Tuning a helical minibinder against a UBN2 domain-containing protein

The starting design was an 88-residue minibinder with three helices. Its second helix lay against the target, with the first helix and the connecting loop adding support. The target was a UBN2 domain-containing protein from Phaseoleae, possibly just one domain of it.

Target sequence: MEGYSTNKSPLFKGVKCNKLSLLTRKYELFAMEDGEDIQAMFGSFQTILNELHCLNTNFDNYDNIDKILRSLSRKWRPQITTLRTVKNLHSMSIEELIGTLKVHE

Starting binder: NSKKRSEKLIKKLFGILKILEERKAKLRQKLIEEGDEDDESILMEILKIKQLIGKARKMIEQLKKSDDPEIQKEIEKAIKEIIEIINN

Predicted starting complex, target first:
């Protein structure tokens, strides 16, 4: 209910701030689960981004790229190192990153 | 000239980004180490920093696309505001 065109009264502001803090925490602590494939992981991440967007909160593209890379399970570490070394992550889209990860899956 | 002024502003913005990214990393580490659901002040600070980072990156893209003095003036004002936030 907190995302639905709430008035900005003090009470609803407090609820919106708490929900924004909760979503920010979900974002910062997001991690790929054991046995999860890239598509499932990205779906979960996209849900968090969509909820943040509903609260007028959109993070910088590089922040999202960096967060996805930090969220991957340990088995992805060699591919993460390669990507950070050989790619310009500041010009990479999320879609490009996900496509690249799927190729190596 | 106008292009040289844009390049100078871009350099300042990269310096600001470095500081903001370092502060965000420290706060995120604190969040992970504590693991407390009541870390609202840490989360709101992280959120503020992420918003400033996004603003700074947008300004870099504007300066890459245009040497318009009015855009440069607006960005220079925004840089001063961000620096004051960083220093407080």
């Amino acid at each position: 209910m907190e995302g639905y065109s709430t008035n900005k009264s003090p009470l609803f502001k407090g609820v919106k701030c708490n929900k924004l803090s909760l979503l920010t925490r979900k974002y910062e602590l997001f991690a790929m689960e054991d046995g999860e494939d890239i598509q499932a992981m990205f779906g979960s991440f996209q849900t968090i981004l969509n909820e943040l967007h509903c609260l007028n909160t959109n993070f910088d593209n590089y922040d999202n790229i960096d967060k996805i890379l930090r969220s991957l399970s340990r088995k992805w570490r060699p591919q993460i190192t390669t990507l950070r070394t050989v790619k310009n992550l500041h010009s990479m889209s999320i879609e490009e990153l996900i496509g690249t990860l799927k190729v190596h899956e | 000239n106008s292009k040289k002024r844009s390049e100078k502003l871009i350099k300042k913005l990269f310096g600001i980004l470095k500081i903001l990214e370092e502060r965000k990393a420290k706060l995120r580490q604190k969040l992970i180490e504590e693991g407390d659901e009541d870390d609202e002040s840490i989360l709101m600070e992280i959120l503020k920093i992420k918003q400033l980072i996004g603003k700074a990156r947008k300004m870099i893209e504007q300066l890459k696309k245009s040497d318009d003095p009015e855009i440069q003036k607006e960005i220079e004002k925004a840089i001063k505001e961000i620096i004051e936030i960083i220093n407080n």

All structures and binding effects here are model predictions, not experimental findings.

Along the binder's second helix, L43, I46, L47 and K50 covered a surface that included the target's L20, T24, Y27, E28 and F59. At one end, binder D39 paired with target R25, and at the other, binder R57 paired with target D60. Each trial mutated the best design so far, called the template, and was compared with it.

Trial 1 was E21→Q + E40→V. Binder E21 had no steady contact, and E40 grazed the target's C17, N18 and S21. Predicted binding was weaker. The glutamine brushed target D63 and the valine brushed S21. Such faint contacts explained little, though removing negative charge may have mattered.

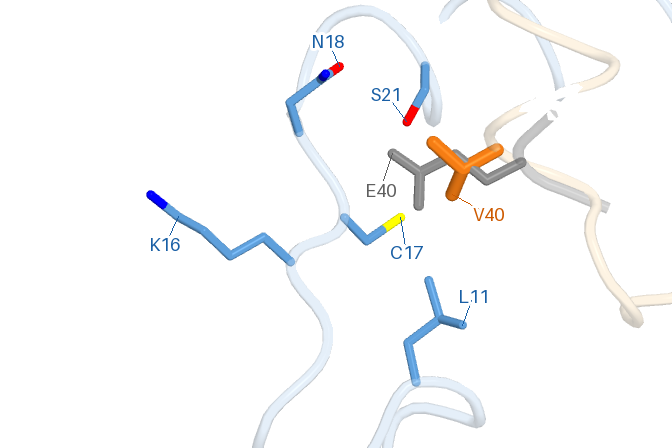
E40→V near target C17, N18 and S21, with the old side chain gray, the new one orange and target residues blue. The close-ups each come from a single predicted structure, whose polar contacts are dashed; the discussion ignores those that don't recur across predictions.

Trial 2 made R28→A + D36→E. Binder R28 sat near the like-charged target R70, while D36 had no regular partner. Predicted binding fell sharply, and the binder could not be placed reliably. The arginine may have contributed more than its awkward neighbor suggested, although the loop mutation could also have been responsible.

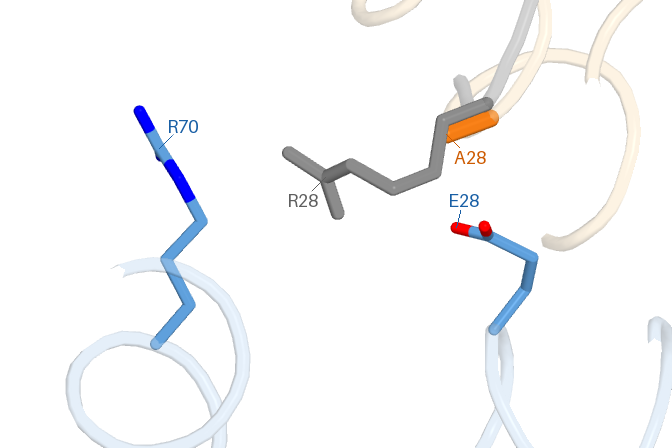
R28→A beside target E28 and R70.

Trial 3 combined R28→N + E37→W + L47→T. Besides R28 near target R70, this replaced E37, free in the loop, and L47, which rested on the target's L20 and F59. The result was much weaker predicted binding, with no dependable pose. A small, polar threonine probably covered that hydrophobic patch poorly.

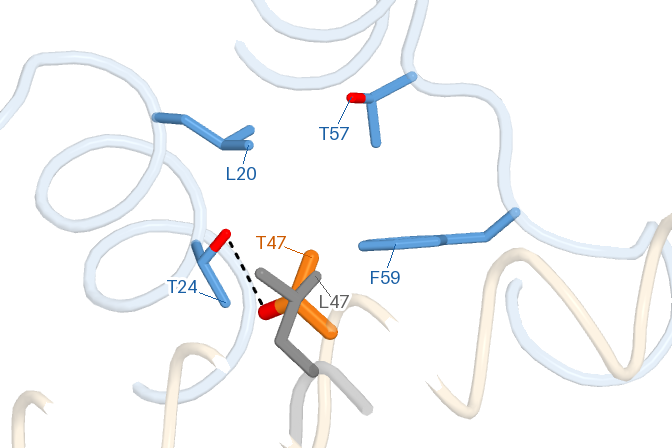
L47→T among target L20, T24, T57 and F59.

In trial 4, R28→E + E40→R + R57→F altered the arginine near target R70, the glutamate skimming N18, and the arginine that engaged D60, Y62 and H90. Predicted binding was far weaker and the placement uncertain. Phenylalanine could not keep the salt bridge to target D60, and a glutamate at binder position 28 may have been repelled by the target's own E28.

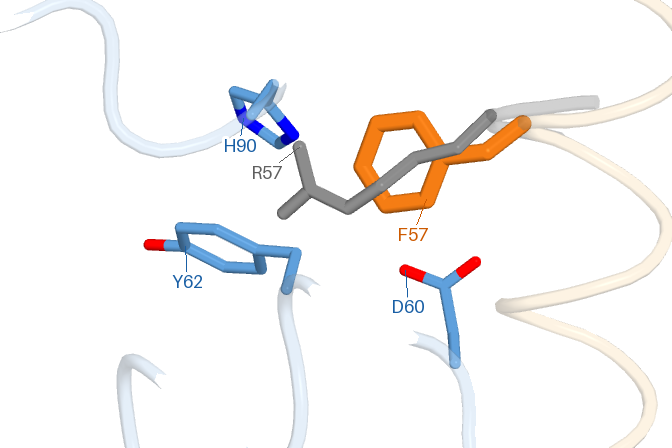
R57→F beside target D60, Y62 and H90.

Trial 5 tested L31→W + L43→Q + L47→I. These leucines lay, respectively, on target L29, on S21, T24 and R25, and on L20 and F59. No convincing complex emerged, and predicted binding was much weaker. Added bulk, polarity and branching might each have spoiled a close fit.

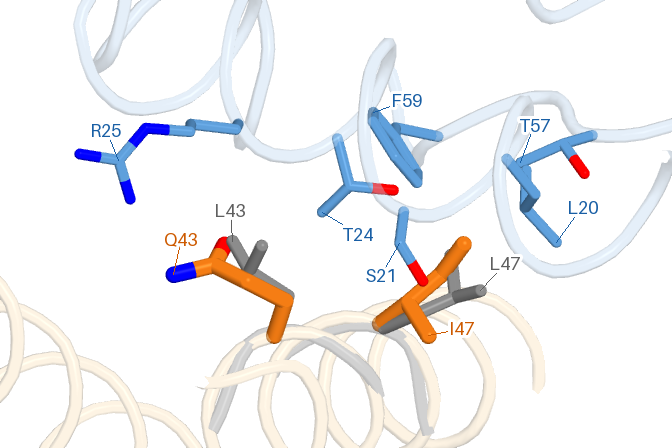
L47→I and L43→Q near target L20, S21, T24, R25 and F59, with the variant laid onto the template's pose.

Trial 6, L43→D + L47→T, changed the leucine against target S21, T24 and R25 and the one against L20 and F59. Predicted binding dropped steeply, again without a trustworthy pose. Aspartate might seem a good partner for target R25, but burying polar groups costs them their contact with water, and this pair probably gained too little in return.

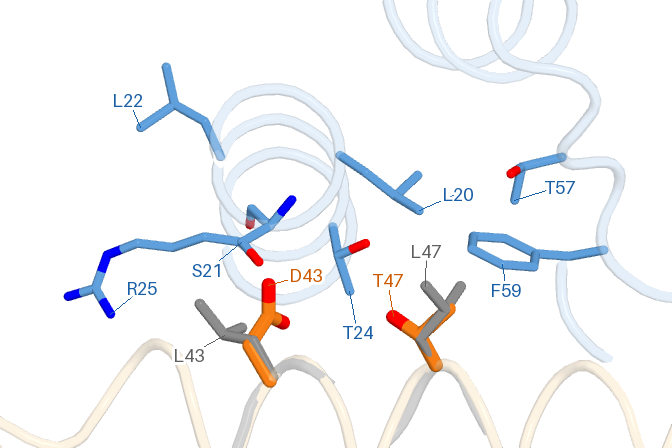
L43→D and L47→T near target L20, S21, T24, R25 and F59, with the variant overlaid on the template's pose.

Trial 7 brought R28→K + L31→V + D36→E, replacing the arginine near target R70, the leucine on L29 and an unengaged loop aspartate. Predicted binding was essentially unchanged, so the template stayed. The lysine hydrogen-bonded to the backbone of target E28 but sat near the positive K67. The valine only grazed target R25, while the new glutamate rested against it. Elsewhere, binder M44 met target L20 and binder R57 lost its bond to target H90. Gains and losses apparently canceled.

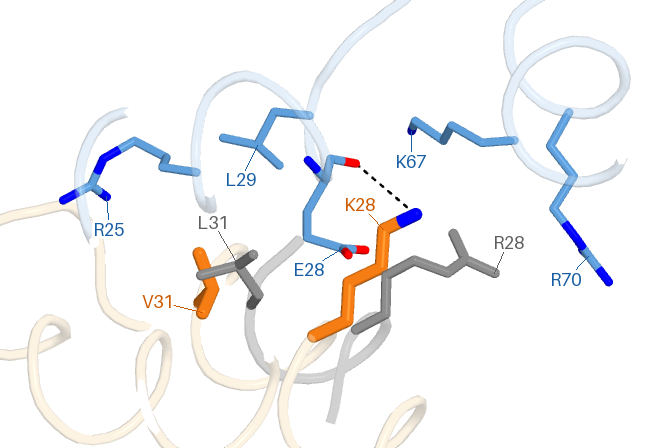
R28→K and L31→V with target R25, E28, L29, K67 and R70.

Trial 8 paired L31→I + K50→Y. Binder L31 touched target L29, and K50 lay across the target's Y27 and F59, forming salt bridges with E28 and D63. Predicted binding became much stronger, and this design became the template. The isoleucine reached both E28 and L29 on the target. The tyrosine pressed against Y27, E28, F59 and D63 and hydrogen-bonded to E28. Binder R57 gained a salt bridge to target D63, although its bond to H90 was absent, as was binder D39's pairing with target R25. A ring with a polar tip plausibly suited this mix of aromatic and acidic residues, but the two mutations shared the credit.

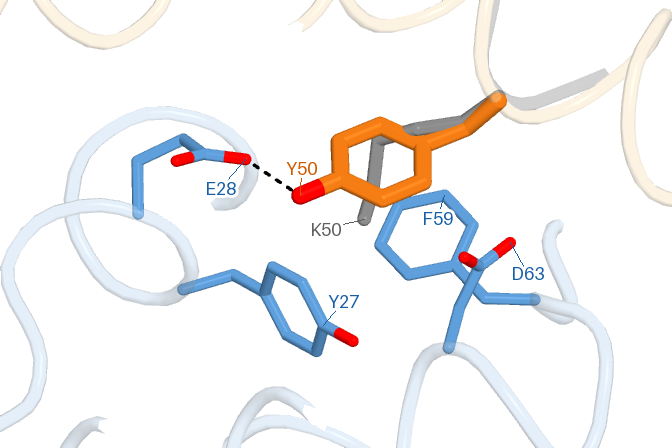
K50→Y among target Y27, E28, F59 and D63.

Trial 9 applied L47→M + Y50→F to the leucine on target L20 and F59 and the tyrosine bonded to E28. Predicted binding was far weaker. Methionine kept the leucine's partners and added target T24 and T57, while phenylalanine kept the ring contacts but lost the hydrogen bond. The missing hydroxyl may have left target E28 poorly satisfied, or the flexible methionine may have fitted less well despite touching more.

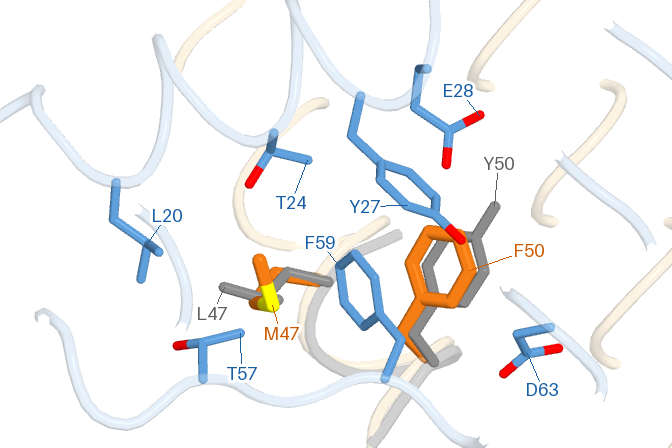
Y50→F and L47→M against target L20, T24, Y27, E28, T57, F59 and D63.

Trial 10 was R28→K + L43→I + R57→I. In this template, binder R28 formed a salt bridge with target E28, L43 lay on target S21 and R25, and R57 leaned on target Y62 while pairing with D60 and D63. Predicted binding weakened. I43 kept its neighbors and added target T24, but K28 merely rested on target E28, and I57 touched only D60. Losing the salt bridges of both arginines was the likely cost.

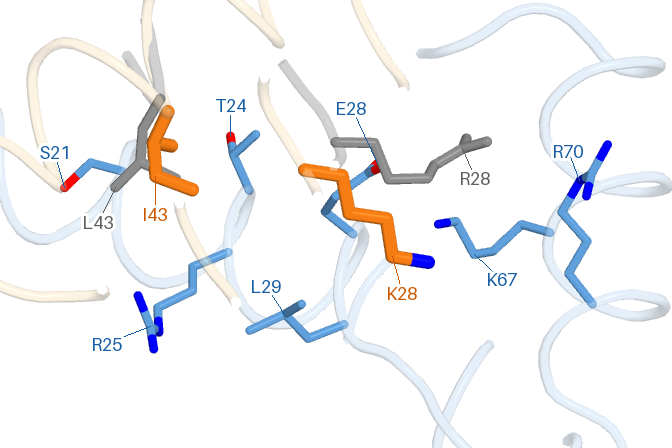
L43→I and R28→K near target S21, T24, R25, E28, K67 and R70.

Trial 11 made I46→T + K48→Q, where binder I46 touched target E28 and K48 had no lasting contact. Predicted binding held about level, and neither mutation was kept. Threonine met the target's T24 and E28, the glutamine stayed free, and binder G35 and D36 engaged target R25. With such polar neighbors, position 46 seemed able to accept a hydroxyl.

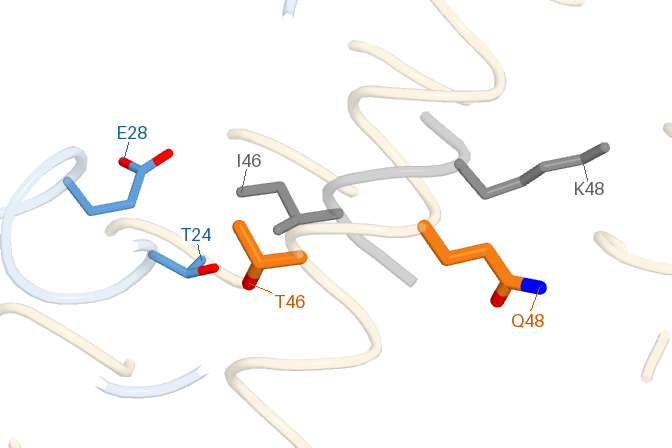
I46→T and K48→Q, shown with target T24 and E28.

In trial 12, K24→E + E37→M + D38→S changed a lysine paired with target D63 and two loop residues without regular partners. Weaker predicted binding followed. The serine hydrogen-bonded to target R25 and the methionine found no partner. Binder E24 now put a negative charge near target D63, and that repulsion probably outweighed the loop's gain.

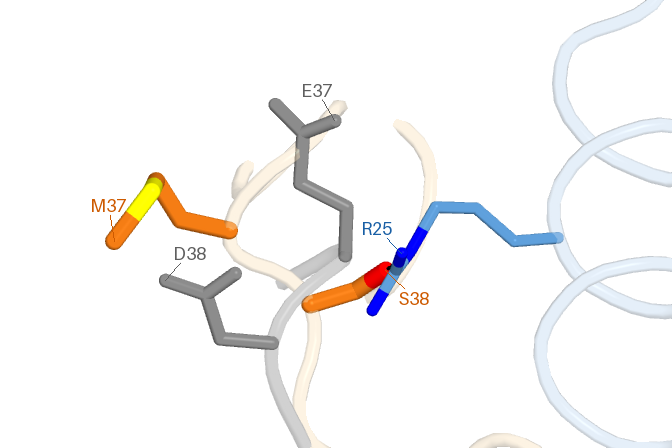
D38→S and E37→M near target R25, with the old binder laid onto the new pose.

Trial 13 tried I31→L + R57→M. Binder I31 sat on target E28 and L29, and R57 engaged target D60, Y62 and D63. Predicted binding was much weaker. The restored leucine only skimmed the target, and methionine retained contact with D60 alone. New salt bridges from binder D36 and D39 to target R25 evidently did not compensate for looser packing and the missing positive charge.

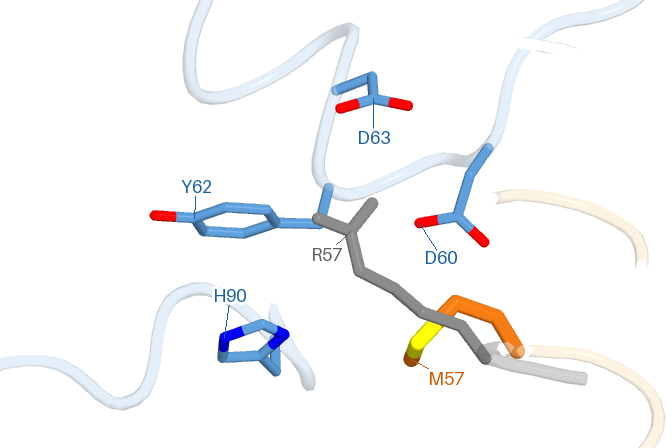
R57→M beside target D60, Y62, D63 and H90.

Trial 14 combined E21→I + Y50→D + I53→L. Binder E21 and I53 lay near target D63, and Y50 spanned the target's Y27, E28, F59 and D63. Predicted binding fell a long way, leaving no reliable pose. Aspartate removed the ring and put an acid between the target's acidic E28 and D63, a likely source of repulsion.

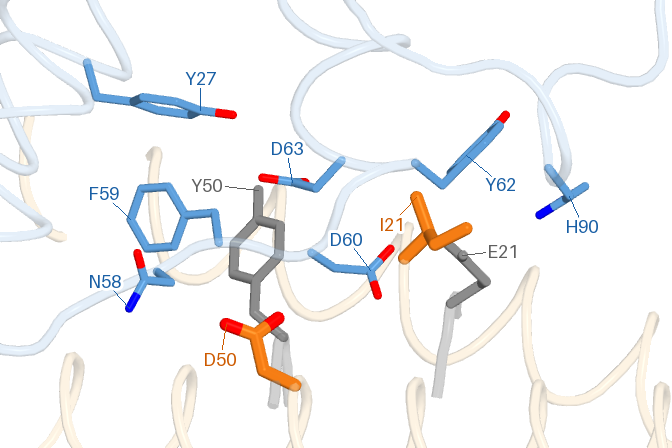
Y50→D and E21→I near target Y27, F59, D60, Y62 and D63.

Trial 15, D38→E + L47→N + R57→Q, replaced a free loop residue, the leucine on target L20 and F59, and the arginine paired with D60 and D63. The binder's position became uncertain, with far weaker predicted binding. Neutral amides were probably poor substitutes at both the hydrophobic patch and the acidic one.

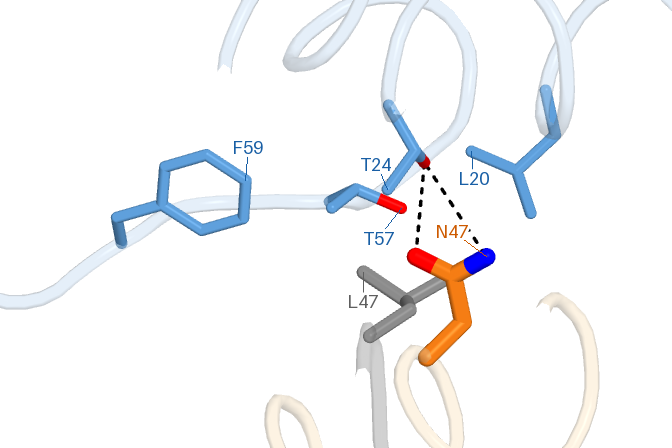
L47→N among target L20, T24, T57 and F59.

Trial 16 made R28→W + D38→V + M44→T. Binder R28 paired with target E28 near R70, D38 had no steady partner, and M44 rested on target S21. Predicted binding weakened greatly. Tryptophan lay against target E28 without a salt bridge, while valine and threonine just brushed R25 and S21, respectively. Extra bulk seemingly could not replace the lost charge pairing and packing.

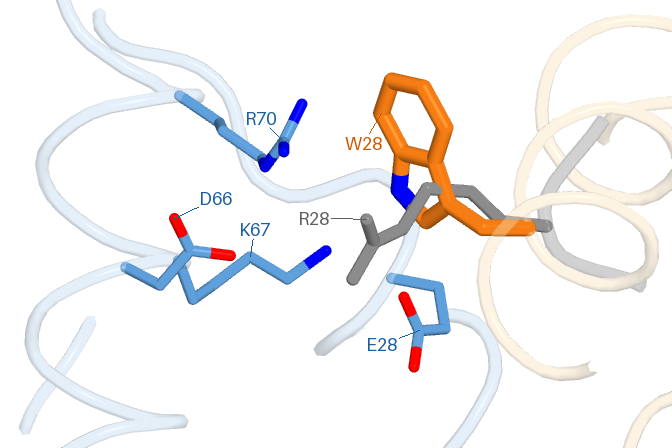
R28→W beside target E28, D66, K67 and R70.

Trial 17 paired D38→Q + Y50→N, changing the free loop aspartate and the tyrosine that covered target Y27 and F59 and bonded to E28. Predicted binding was much weaker, and no pose could be trusted. Asparagine can form hydrogen bonds, but it probably lacked the reach and flat surface this site favored.

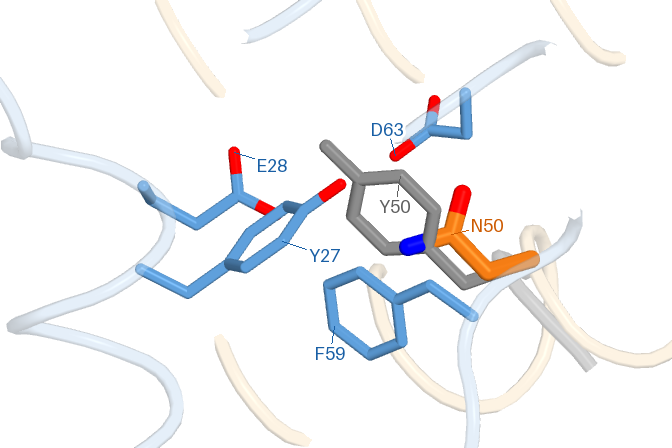
Y50→N among target Y27, E28, F59 and D63.

Trial 18 was R28→Y + D39→L + E40→R. Binder R28 paired with target E28, D39 had no steady contact in this template, and E40 hydrogen-bonded to target N18. Predicted binding dropped sharply, without a dependable placement. Losing the arginine's salt bridge may have hurt, as may shifting the charge toward positive near target R25.

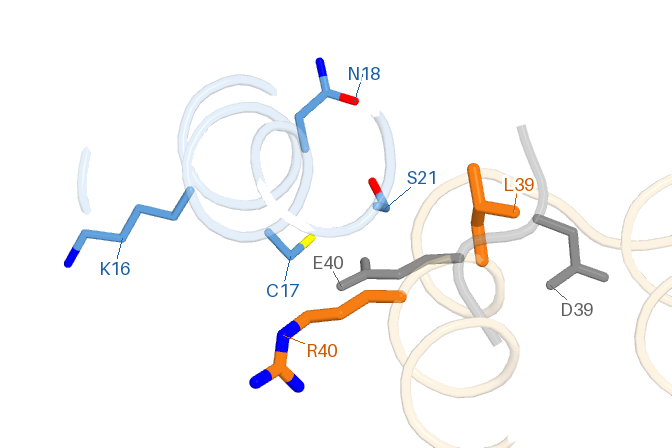
E40→R and D39→L near target K16, C17, N18 and S21.

Trial 19 combined K48→Q + I53→S + E81→K. Binder I53 grazed target D63, while K48 and E81, the latter on the third helix, had no regular partners. Predicted binding was stronger, and all three mutations were kept. The serine still only grazed target D63, and the other two remained free. Binder E21 and R28 shifted away from the like-charged target D63 and R70, but toward the similarly charged D66 and K67. R28 also settled against target E28, and binder K24 lost its salt bridge to target D63. The contacts did not clearly explain the gain.

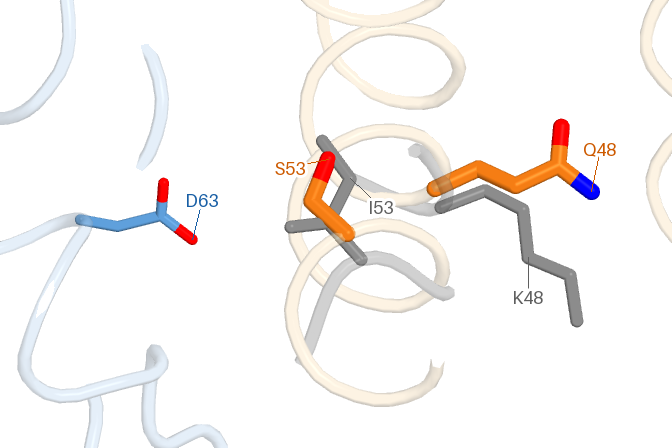
I53→S and K48→Q, shown with target D63.

That design was the best overall, carrying L31→I + K48→Q + K50→Y + I53→S + E81→K. Its predicted binding was much stronger than the starting design's, and its interface was modeled with confidence.

Final binder: NSKKRSEKLIKKLFGILKILEERKAKLRQKIIEEGDEDDESILMEILQIYQLSGKARKMIEQLKKSDDPEIQKEIEKAIKKIIEIINN

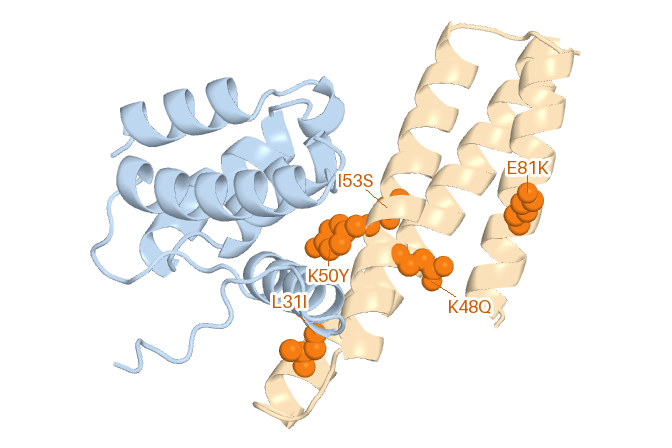
The final complex, with the target pale blue, the binder pale orange and side chains that differ from the start as orange spheres.

Because mutations always came in groups, the preference at each position remained an inference. At the center, the predictions favored tyrosine at binder position 50, with its ring against target Y27 and F59 and a hydrogen bond to E28. They favored leucine at 47 for target L20 and F59, and at 43 for target S21 and R25. Isoleucine at 31 suited target L29, alongside binder I32, while position 46 accepted isoleucine or threonine.

Around that core, the predictions favored long, positive side chains facing the target's acids: arginine at 57 for D60 and D63, and arginine at 28 for E28, with lysine tolerated there once. Binder D39 and E21 added salt bridges to target R25 and R70 in the final model. The changes to avoid were polar residues at 43 or 47, loss of the ring or hydroxyl at 50, loss of positive charge at 28 or 57, and new acids facing target E28 or D63.